Scientist: The target is a bacterial metalloregulator of the ArsR/SmtB transcription factor family: MMNPSLFFKALADDTRLRCLLLITQSTELCVCELMEALNETQPKVSRHLAQLRKSGLLSDRRQGQWVFYKLHPDLPEWLRKFYKQH

The starting binder is a nanobody, numbered sequentially along its chain: QVQLVETGGGLVQAGGSLRLSCVASGGTISTYMMGWFRQAPGKERDFVAGISSSGGRTYYQDSVKGRFTISRDNAKNTVYLQMNSLKPEDTAVYYCKAFTPDGSSGIEAYYVWGRGTLVTVSS

The predicted pose of the binder on its target:
Amino acid sequence: MMNPSLFFKALADDTRLRCLLLITQSTELCVCELMEALNETQPKVSRHLAQLRKSGLLSDRRQGQWVFYKLHPDLPEWLRKFYKQH
Amino acid sequence: QVQLVETGGGLVQAGGSLRLSCVASGGTISTYMMGWFRQAPGKERDFVAGISSSGGRTYYQDSVKGRFTISRDNAKNTVYLQMNSLKPEDTAVYYCKAFTPDGSSGIEAYYVWGRGTLVTVSS
């Protein structure tokens, strides 16, 4: 279960926060779309996405060599309320 | 509001070629990353190819690399997918997607999907 402290630690990086916001606004994004939106390299973007996935904020699916990310379907209720307000 | 319309789908024999077009209206796509995705029955939508707003960077799924070419003509507000050496496993509905961060804020995203065009590759 993700608590608020763990959530804010996961977002303590500007690039990671931007990844989350872009994914939320787009429902699901490919790593390549995030690379273009952020003007960042694939290794850096993938590292941030892995951290968000490990924290429980994102789920992923793989299609060949490319990974897609969306908000994890089982987010806690406090997080969904916070997210809708912001 | 940008709207996307795909054309060029159809029935083709294995080994054949098709060229898909995605024409945008209601706005320019010159600042958008453009992509082609496909969805076979019972499967999730899969990434096929993508192209940066300038056209300087292209991305391909391994299964189509060397056979498919994405390109864009920003003056015509159009994106293309040249599909060569088609295989039965390429059969799917092909969707065009436009994606860009919100230019005013830099962290919001705009995206739109086309309605799709069916490609059927017979053996």

Where does it sit?

Colleague: Its CDRs meet the target's helical residues, including Leu22, Gln25, Glu33 and Glu36, while its framework lies against strand residues Arg61, Trp66 and Phe68. Every structure, gain and loss here is computed rather than measured.

Scientist: What does tyrosine 111 to glycine do, in CDR3?

Colleague: Predicted binding is reduced, so the start remains the running best. Tyr111 rests against the target's Ser26 and hydrogen-bonds to Thr27. Glycine has no side chain for either job, and the mutant cannot be placed reliably.

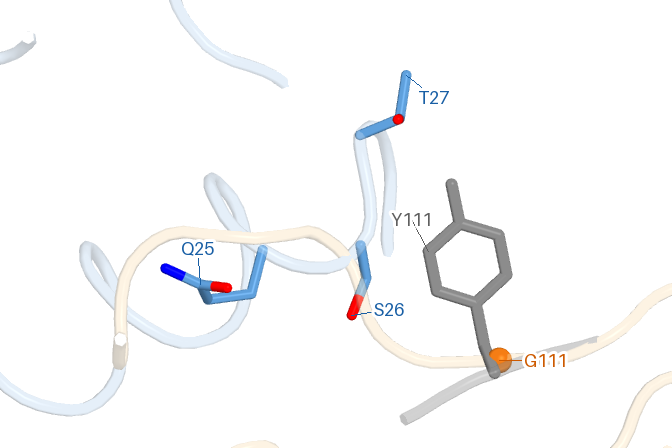
Tyrosine 111 to glycine, overlaid on the earlier pose near target Gln25, Ser26 and Thr27, with the old side chain gray, the new residue orange and the target blue. The close-ups each come from a single predicted structure, whose polar contacts are dashed; the text goes by what most predictions agree on, which may be fewer bonds.

Scientist: And lysine 97 to histidine with phenylalanine 99 to tyrosine, both in CDR3?

Colleague: The pair is computed to be unfavorable. Lys97 forms a salt bridge with the target's Glu33, and Phe99 contacts its Leu29, Glu33 and Ala37. The new pose is uncertain. Shorter, mostly neutral histidine probably gives up the bridge, but either mutation could be responsible.

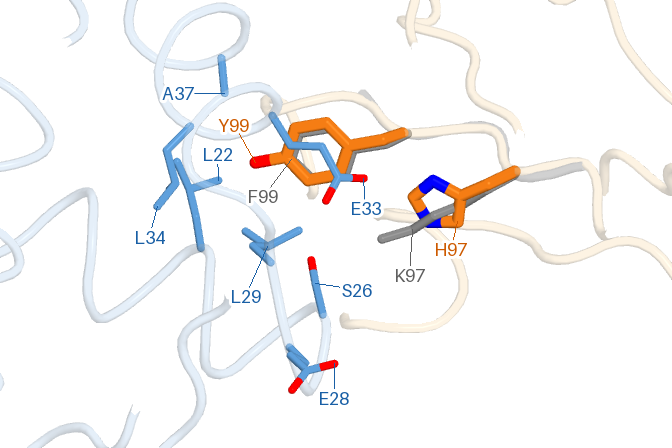
Histidine 97 and tyrosine 99, overlaid on the earlier pose near target Leu29, Glu33 and Ala37.

Scientist: What about methionine 33 to phenylalanine in CDR1, with proline 101 to valine in CDR3?

Colleague: That is a predicted gain, and becomes the running best. Phe33 keeps methionine's contacts with the target's Cys32, Glu33 and Glu36. Val101 retains proline's contact with target Ala37 and adds Leu22. The binder's Gly106 also gains a backbone hydrogen bond to Arg18, and its Ala109 meets Gln25. CDR3 may settle more snugly, though neither mutation can be credited alone.

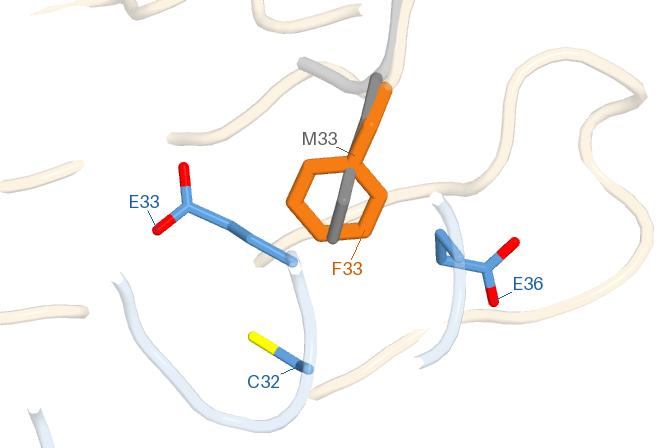
Methionine 33 to phenylalanine beside target Cys32, Glu33 and Glu36.

Scientist: Suppose phenylalanine 33 goes to leucine, and alanine 109 to histidine in CDR3?

Colleague: Predicted binding is sharply reduced. Leucine removes the ring lying against the target's helix, while histidine puts a polar ring where Ala109 touches target Gln25 and makes a backbone hydrogen bond. No dependable pose emerges to separate their effects.

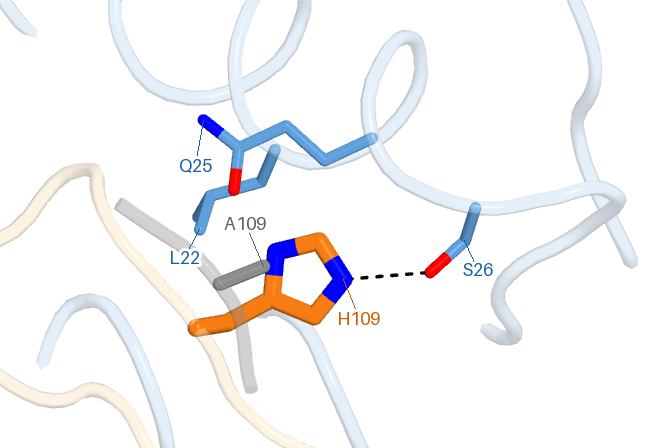
Alanine 109 to histidine near target Leu22, Gln25 and Ser26.

Scientist: How does glutamate 108 to isoleucine fare, also in CDR3?

Colleague: It is predicted to strengthen binding and joins the running best. Both side chains only graze the target's Leu22 and Gln25, so contacts don't explain it. Removing a charge beside a hydrophobic patch may help.

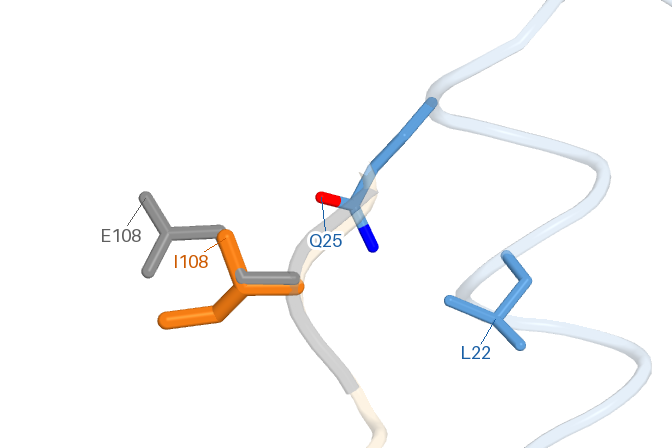
Glutamate 108 to isoleucine near target Leu22 and Gln25.

Scientist: And tyrosine 59 to proline, in CDR2?

Colleague: Predicted binding is essentially unchanged, and Tyr59 stays. Proline still touches the target's Cys32 and Trp66 but loses tyrosine's contact and hydrogen bond with Glu36. The binder's Ser53 now hydrogen-bonds to that glutamate, which may compensate.

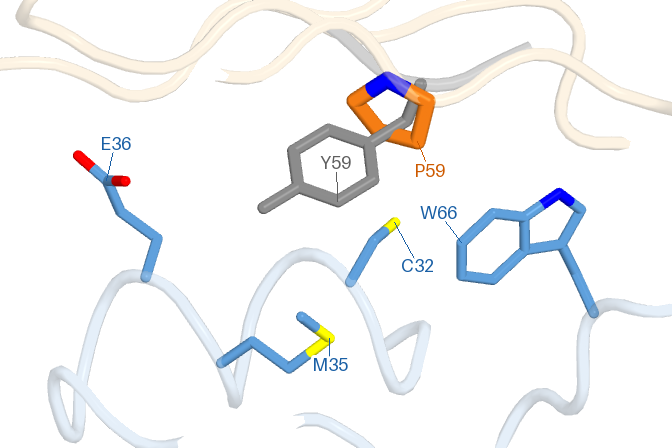
Tyrosine 59 to proline among target Cys32, Met35, Glu36 and Trp66.

Scientist: What happens with phenylalanine 99 to tryptophan?

Colleague: It is predicted to weaken binding. Yet tryptophan keeps the target's Leu29, Glu33 and Ala37, reaches Leu22 and hydrogen-bonds to Ser26, while the binder's Tyr111 gains a hydrogen bond to Thr27. The contacts don't account for the loss, though the larger ring may be a strained fit.

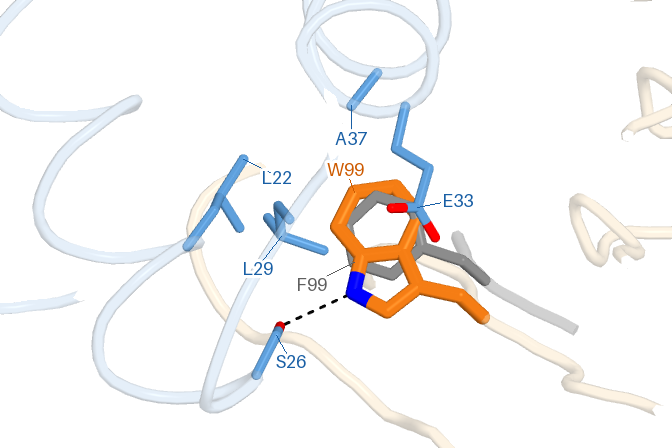
Phenylalanine 99 to tryptophan among target Leu22, Ser26, Leu29, Glu33 and Ala37.

Scientist: And phenylalanine 33 to lysine?

Colleague: A predicted loss. Phe33 lies against the target's Glu33 and Glu36; lysine touches only Glu36 and forms no salt bridge, although the binder's Tyr111 picks up Gln25. A broad ring apparently covers these glutamates better than a flexible, oppositely charged chain.

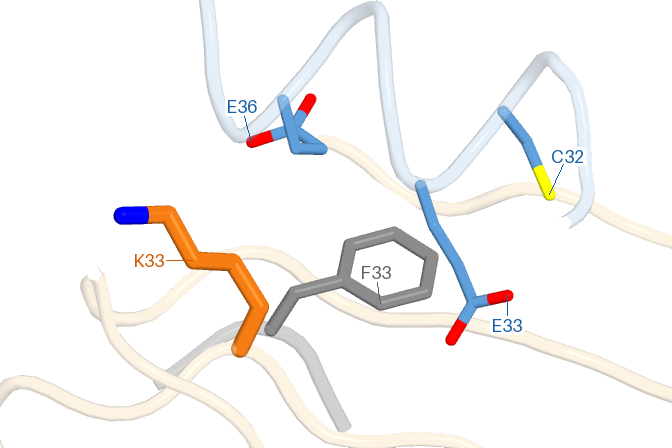
Phenylalanine 33 to lysine beside target Cys32, Glu33 and Glu36.

Scientist: What of phenylalanine 99 to tyrosine with alanine 109 to aspartate?

Colleague: Together they are predicted to be severely damaging. The pose becomes unreliable, so Phe99's contacts around target Leu29 and Ala109's with Gln25 cannot be followed. Both mutations add polarity near the target's leucines, which could be costly to bury.

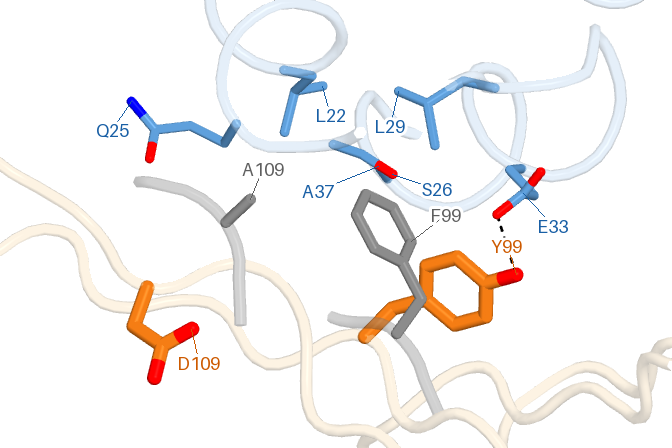
Tyrosine 99 and aspartate 109 near target Leu22, Gln25, Leu29 and Glu33.

Scientist: Then phenylalanine 99 to valine, with serine 105 to histidine in CDR3?

Colleague: That is a large predicted loss, with no trustworthy pose. Valine may be too short to stand in for Phe99 against the target's helix. Ser105 only brushes target Arg18, but histidine could crowd it, so the cause stays open.

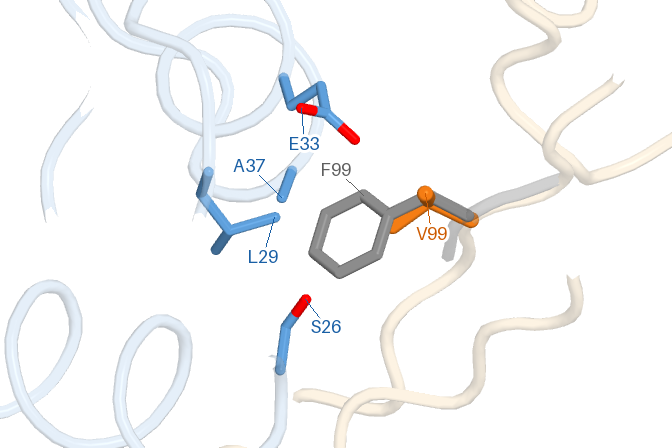
Phenylalanine 99 to valine near target Ser26, Leu29, Glu33 and Ala37.

Scientist: How about phenylalanine 33 to valine, with isoleucine 107 to proline in CDR3?

Colleague: This mutant is computed to be highly unfavorable. Val33 keeps the target's Glu36 but loses Glu33. Pro107 preserves isoleucine's contacts with target Arg18 and Leu21 and the backbone hydrogen bond to Gln25, and adds Leu22. The missing ring or a constrained loop could be responsible.

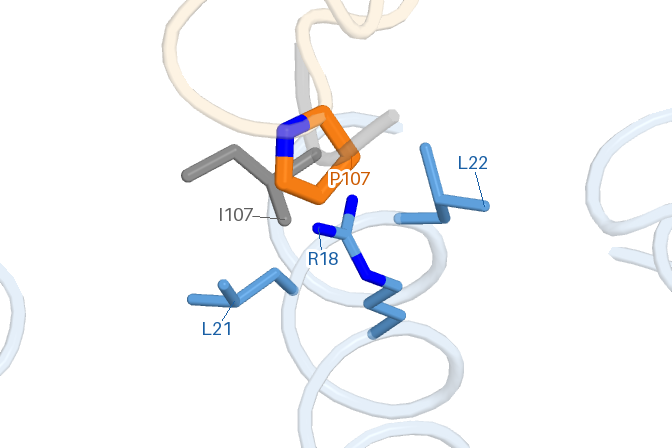
Isoleucine 107 to proline beside target Arg18, Leu21 and Leu22.

Scientist: And isoleucine 107 to valine, alone?

Colleague: It is predicted to be tolerated, without displacing the running best. Valine makes the same contacts with the target's Arg18, Leu21 and Gln25, so isoleucine's extra carbon seems dispensable.

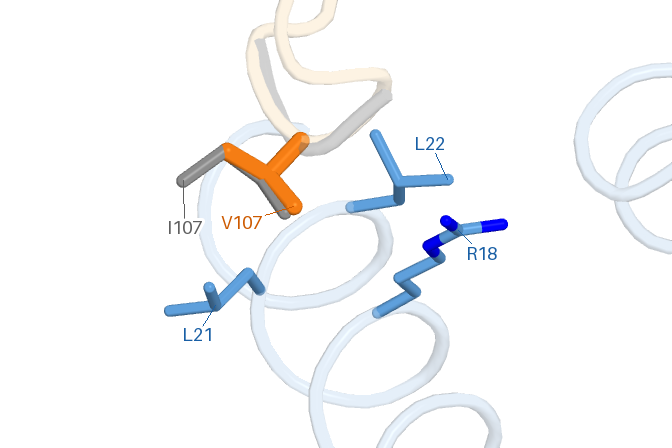
Isoleucine 107 to valine beside target Arg18, Leu21 and Leu22.

Scientist: What does serine 52 to tyrosine do, in CDR2?

Colleague: It is predicted to weaken binding greatly. Ser52 just skims the target's Glu36, and the tyrosine mutant has no well-defined placement. A light contact need not mean spare room: the ring probably doesn't fit.

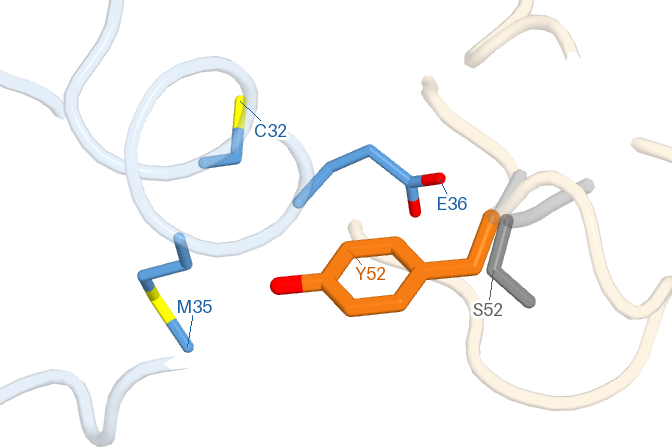
Serine 52 to tyrosine near target Cys32, Met35 and Glu36.

Scientist: And valine 101 to leucine with isoleucine 108 to leucine?

Colleague: Predicted binding is greatly reduced. Position 101 still meets the target's Leu22 and Ala37, and 108 still grazes Leu22 and Gln25, so contacts offer no explanation. Both mutations remove branching next to the backbone, which might alter the loop's preferred shape.

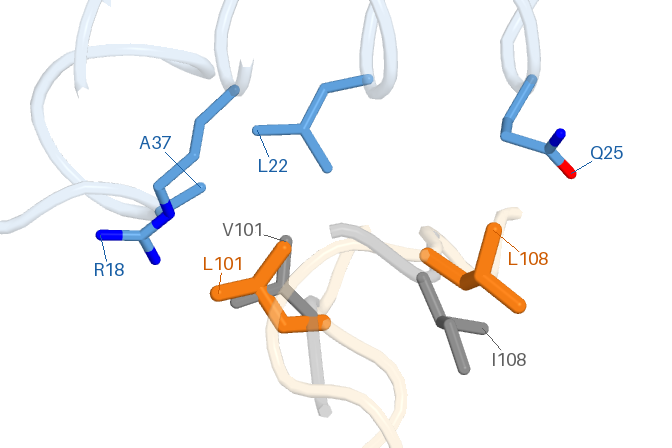
Leucines 101 and 108 near target Arg18, Leu22, Gln25 and Ala37.

Scientist: What about phenylalanine 99 to leucine with alanine 109 to leucine?

Colleague: The pair is predicted to be advantageous, and becomes the running best. Leu99 keeps only the target's Glu33, giving up Leu29 and Ala37. Leu109 retains alanine's interactions with target Gln25 and extends to Leu22 and Leu29. In the framework, Phe47 gains target Cys30 and Gln61 gains Trp66. The leucines may share the space well, with 109 taking over the hydrophobic patch, but neither is tested alone.

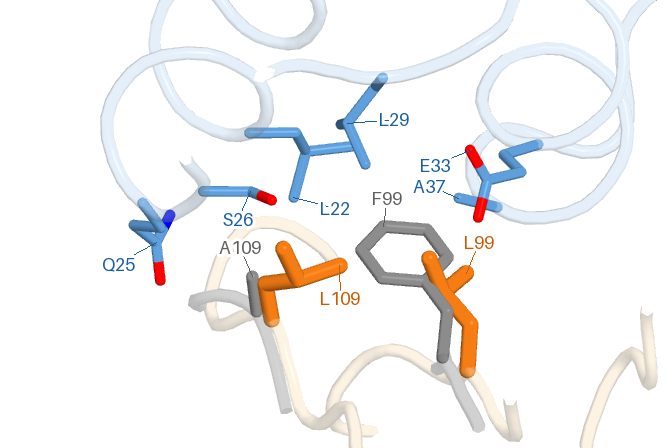
Leucines 99 and 109 among target Leu22, Gln25, Leu29, Glu33 and Ala37.

Scientist: And arginine 57 to lysine in CDR2, with isoleucine 108 to phenylalanine?

Colleague: Predicted binding stays about level, so neither is kept. Lysine loses arginine's salt bridge and scarcely reaches the target's Glu36. Phe108, like isoleucine, remains at the fringe of target Leu22 and Gln25. Either both mutations matter little or they offset each other.

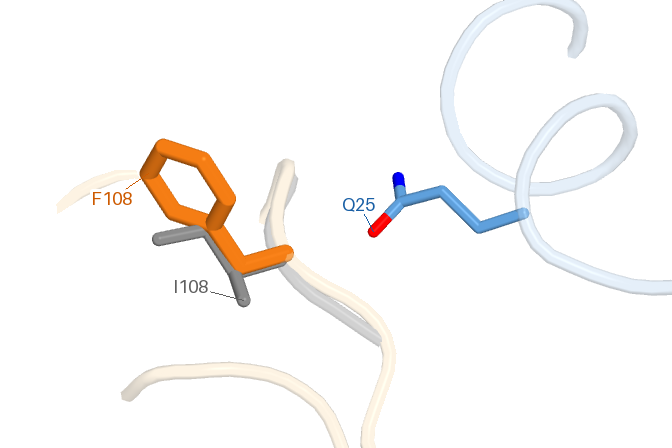
Isoleucine 108 to phenylalanine near target Gln25.

Scientist: How do phenylalanine 33 to tyrosine and leucine 99 to tyrosine fare?

Colleague: They are computed to be unfavorable. Tyr33 keeps target Glu36 but loses Glu33. Tyr99 touches that glutamate, as leucine does, and hydrogen-bonds to its backbone, while the binder's Tyr111 bonds to the backbone of Gln25. However, the framework's recent contacts with Cys30 and Trp66 disappear. The new hydrogen bonds apparently don't repay the lost packing.

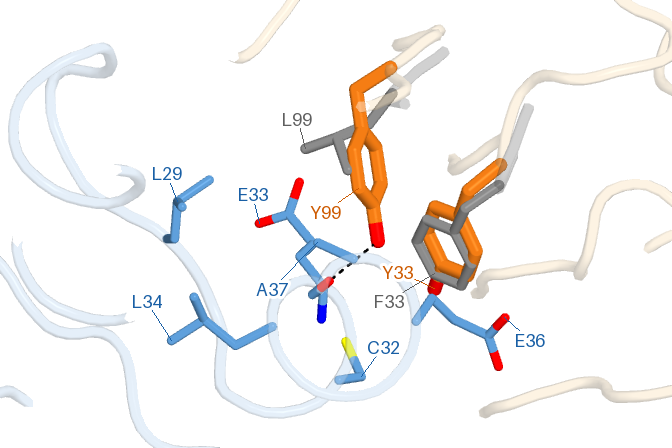
Tyrosines 33 and 99 near target Leu29, Cys32, Glu33, Glu36 and Ala37.

Scientist: Which design comes out best overall?

Colleague: The one carrying Phe33, Leu99, Val101, Ile108 and Leu109. Its predicted binding is greatly improved over the start, with a confidently modelled interface: QVQLVETGGGLVQAGGSLRLSCVASGGTISTYFMGWFRQAPGKERDFVAGISSSGGRTYYQDSVKGRFTISRDNAKNTVYLQMNSLKPEDTAVYYCKALTVDGSSGIILYYVWGRGTLVTVSS

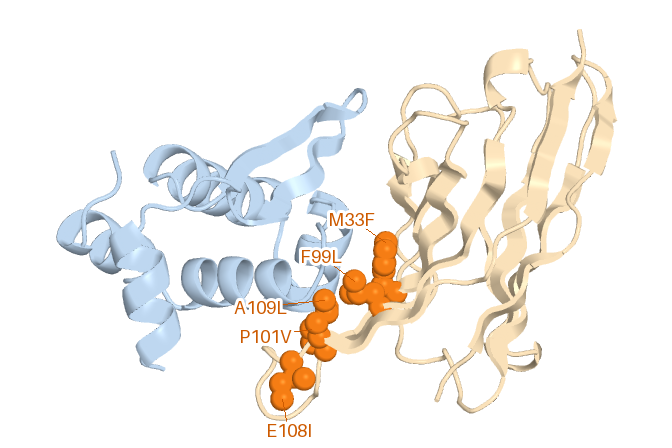
The final complex, with the target pale blue, the binder pale orange and side chains differing from the start as orange spheres.

Scientist: So what does this target want from a binder?

Colleague: The predictions favor hydrophobic CDR3 side chains against the target's Leu21, Leu22, Leu29 and Ala37: valine at 101, isoleucine or valine at 107 and leucine at 109, paired with leucine at 99 and accompanied by isoleucine at 108. At the target's Glu33 and Glu36, they favor the binder's Phe33, with Lys97 and Arg57 supplying salt bridges, though Arg57 may be dispensable. They also favor keeping Tyr111 beside target Ser26. The framework's Phe37, Phe47 and residues 60 to 62 hold the region around target Trp66 and Phe68, but are never varied.

They argue against tyrosine at 52, tryptophan at 99, lysine at 33 and glycine at 111. Tyrosine at 99 and histidine or aspartate at 109 are suspect too, though seen only in pairs. Added contacts alone do not ensure a predicted gain; side chains of the right size and shape appear to matter more.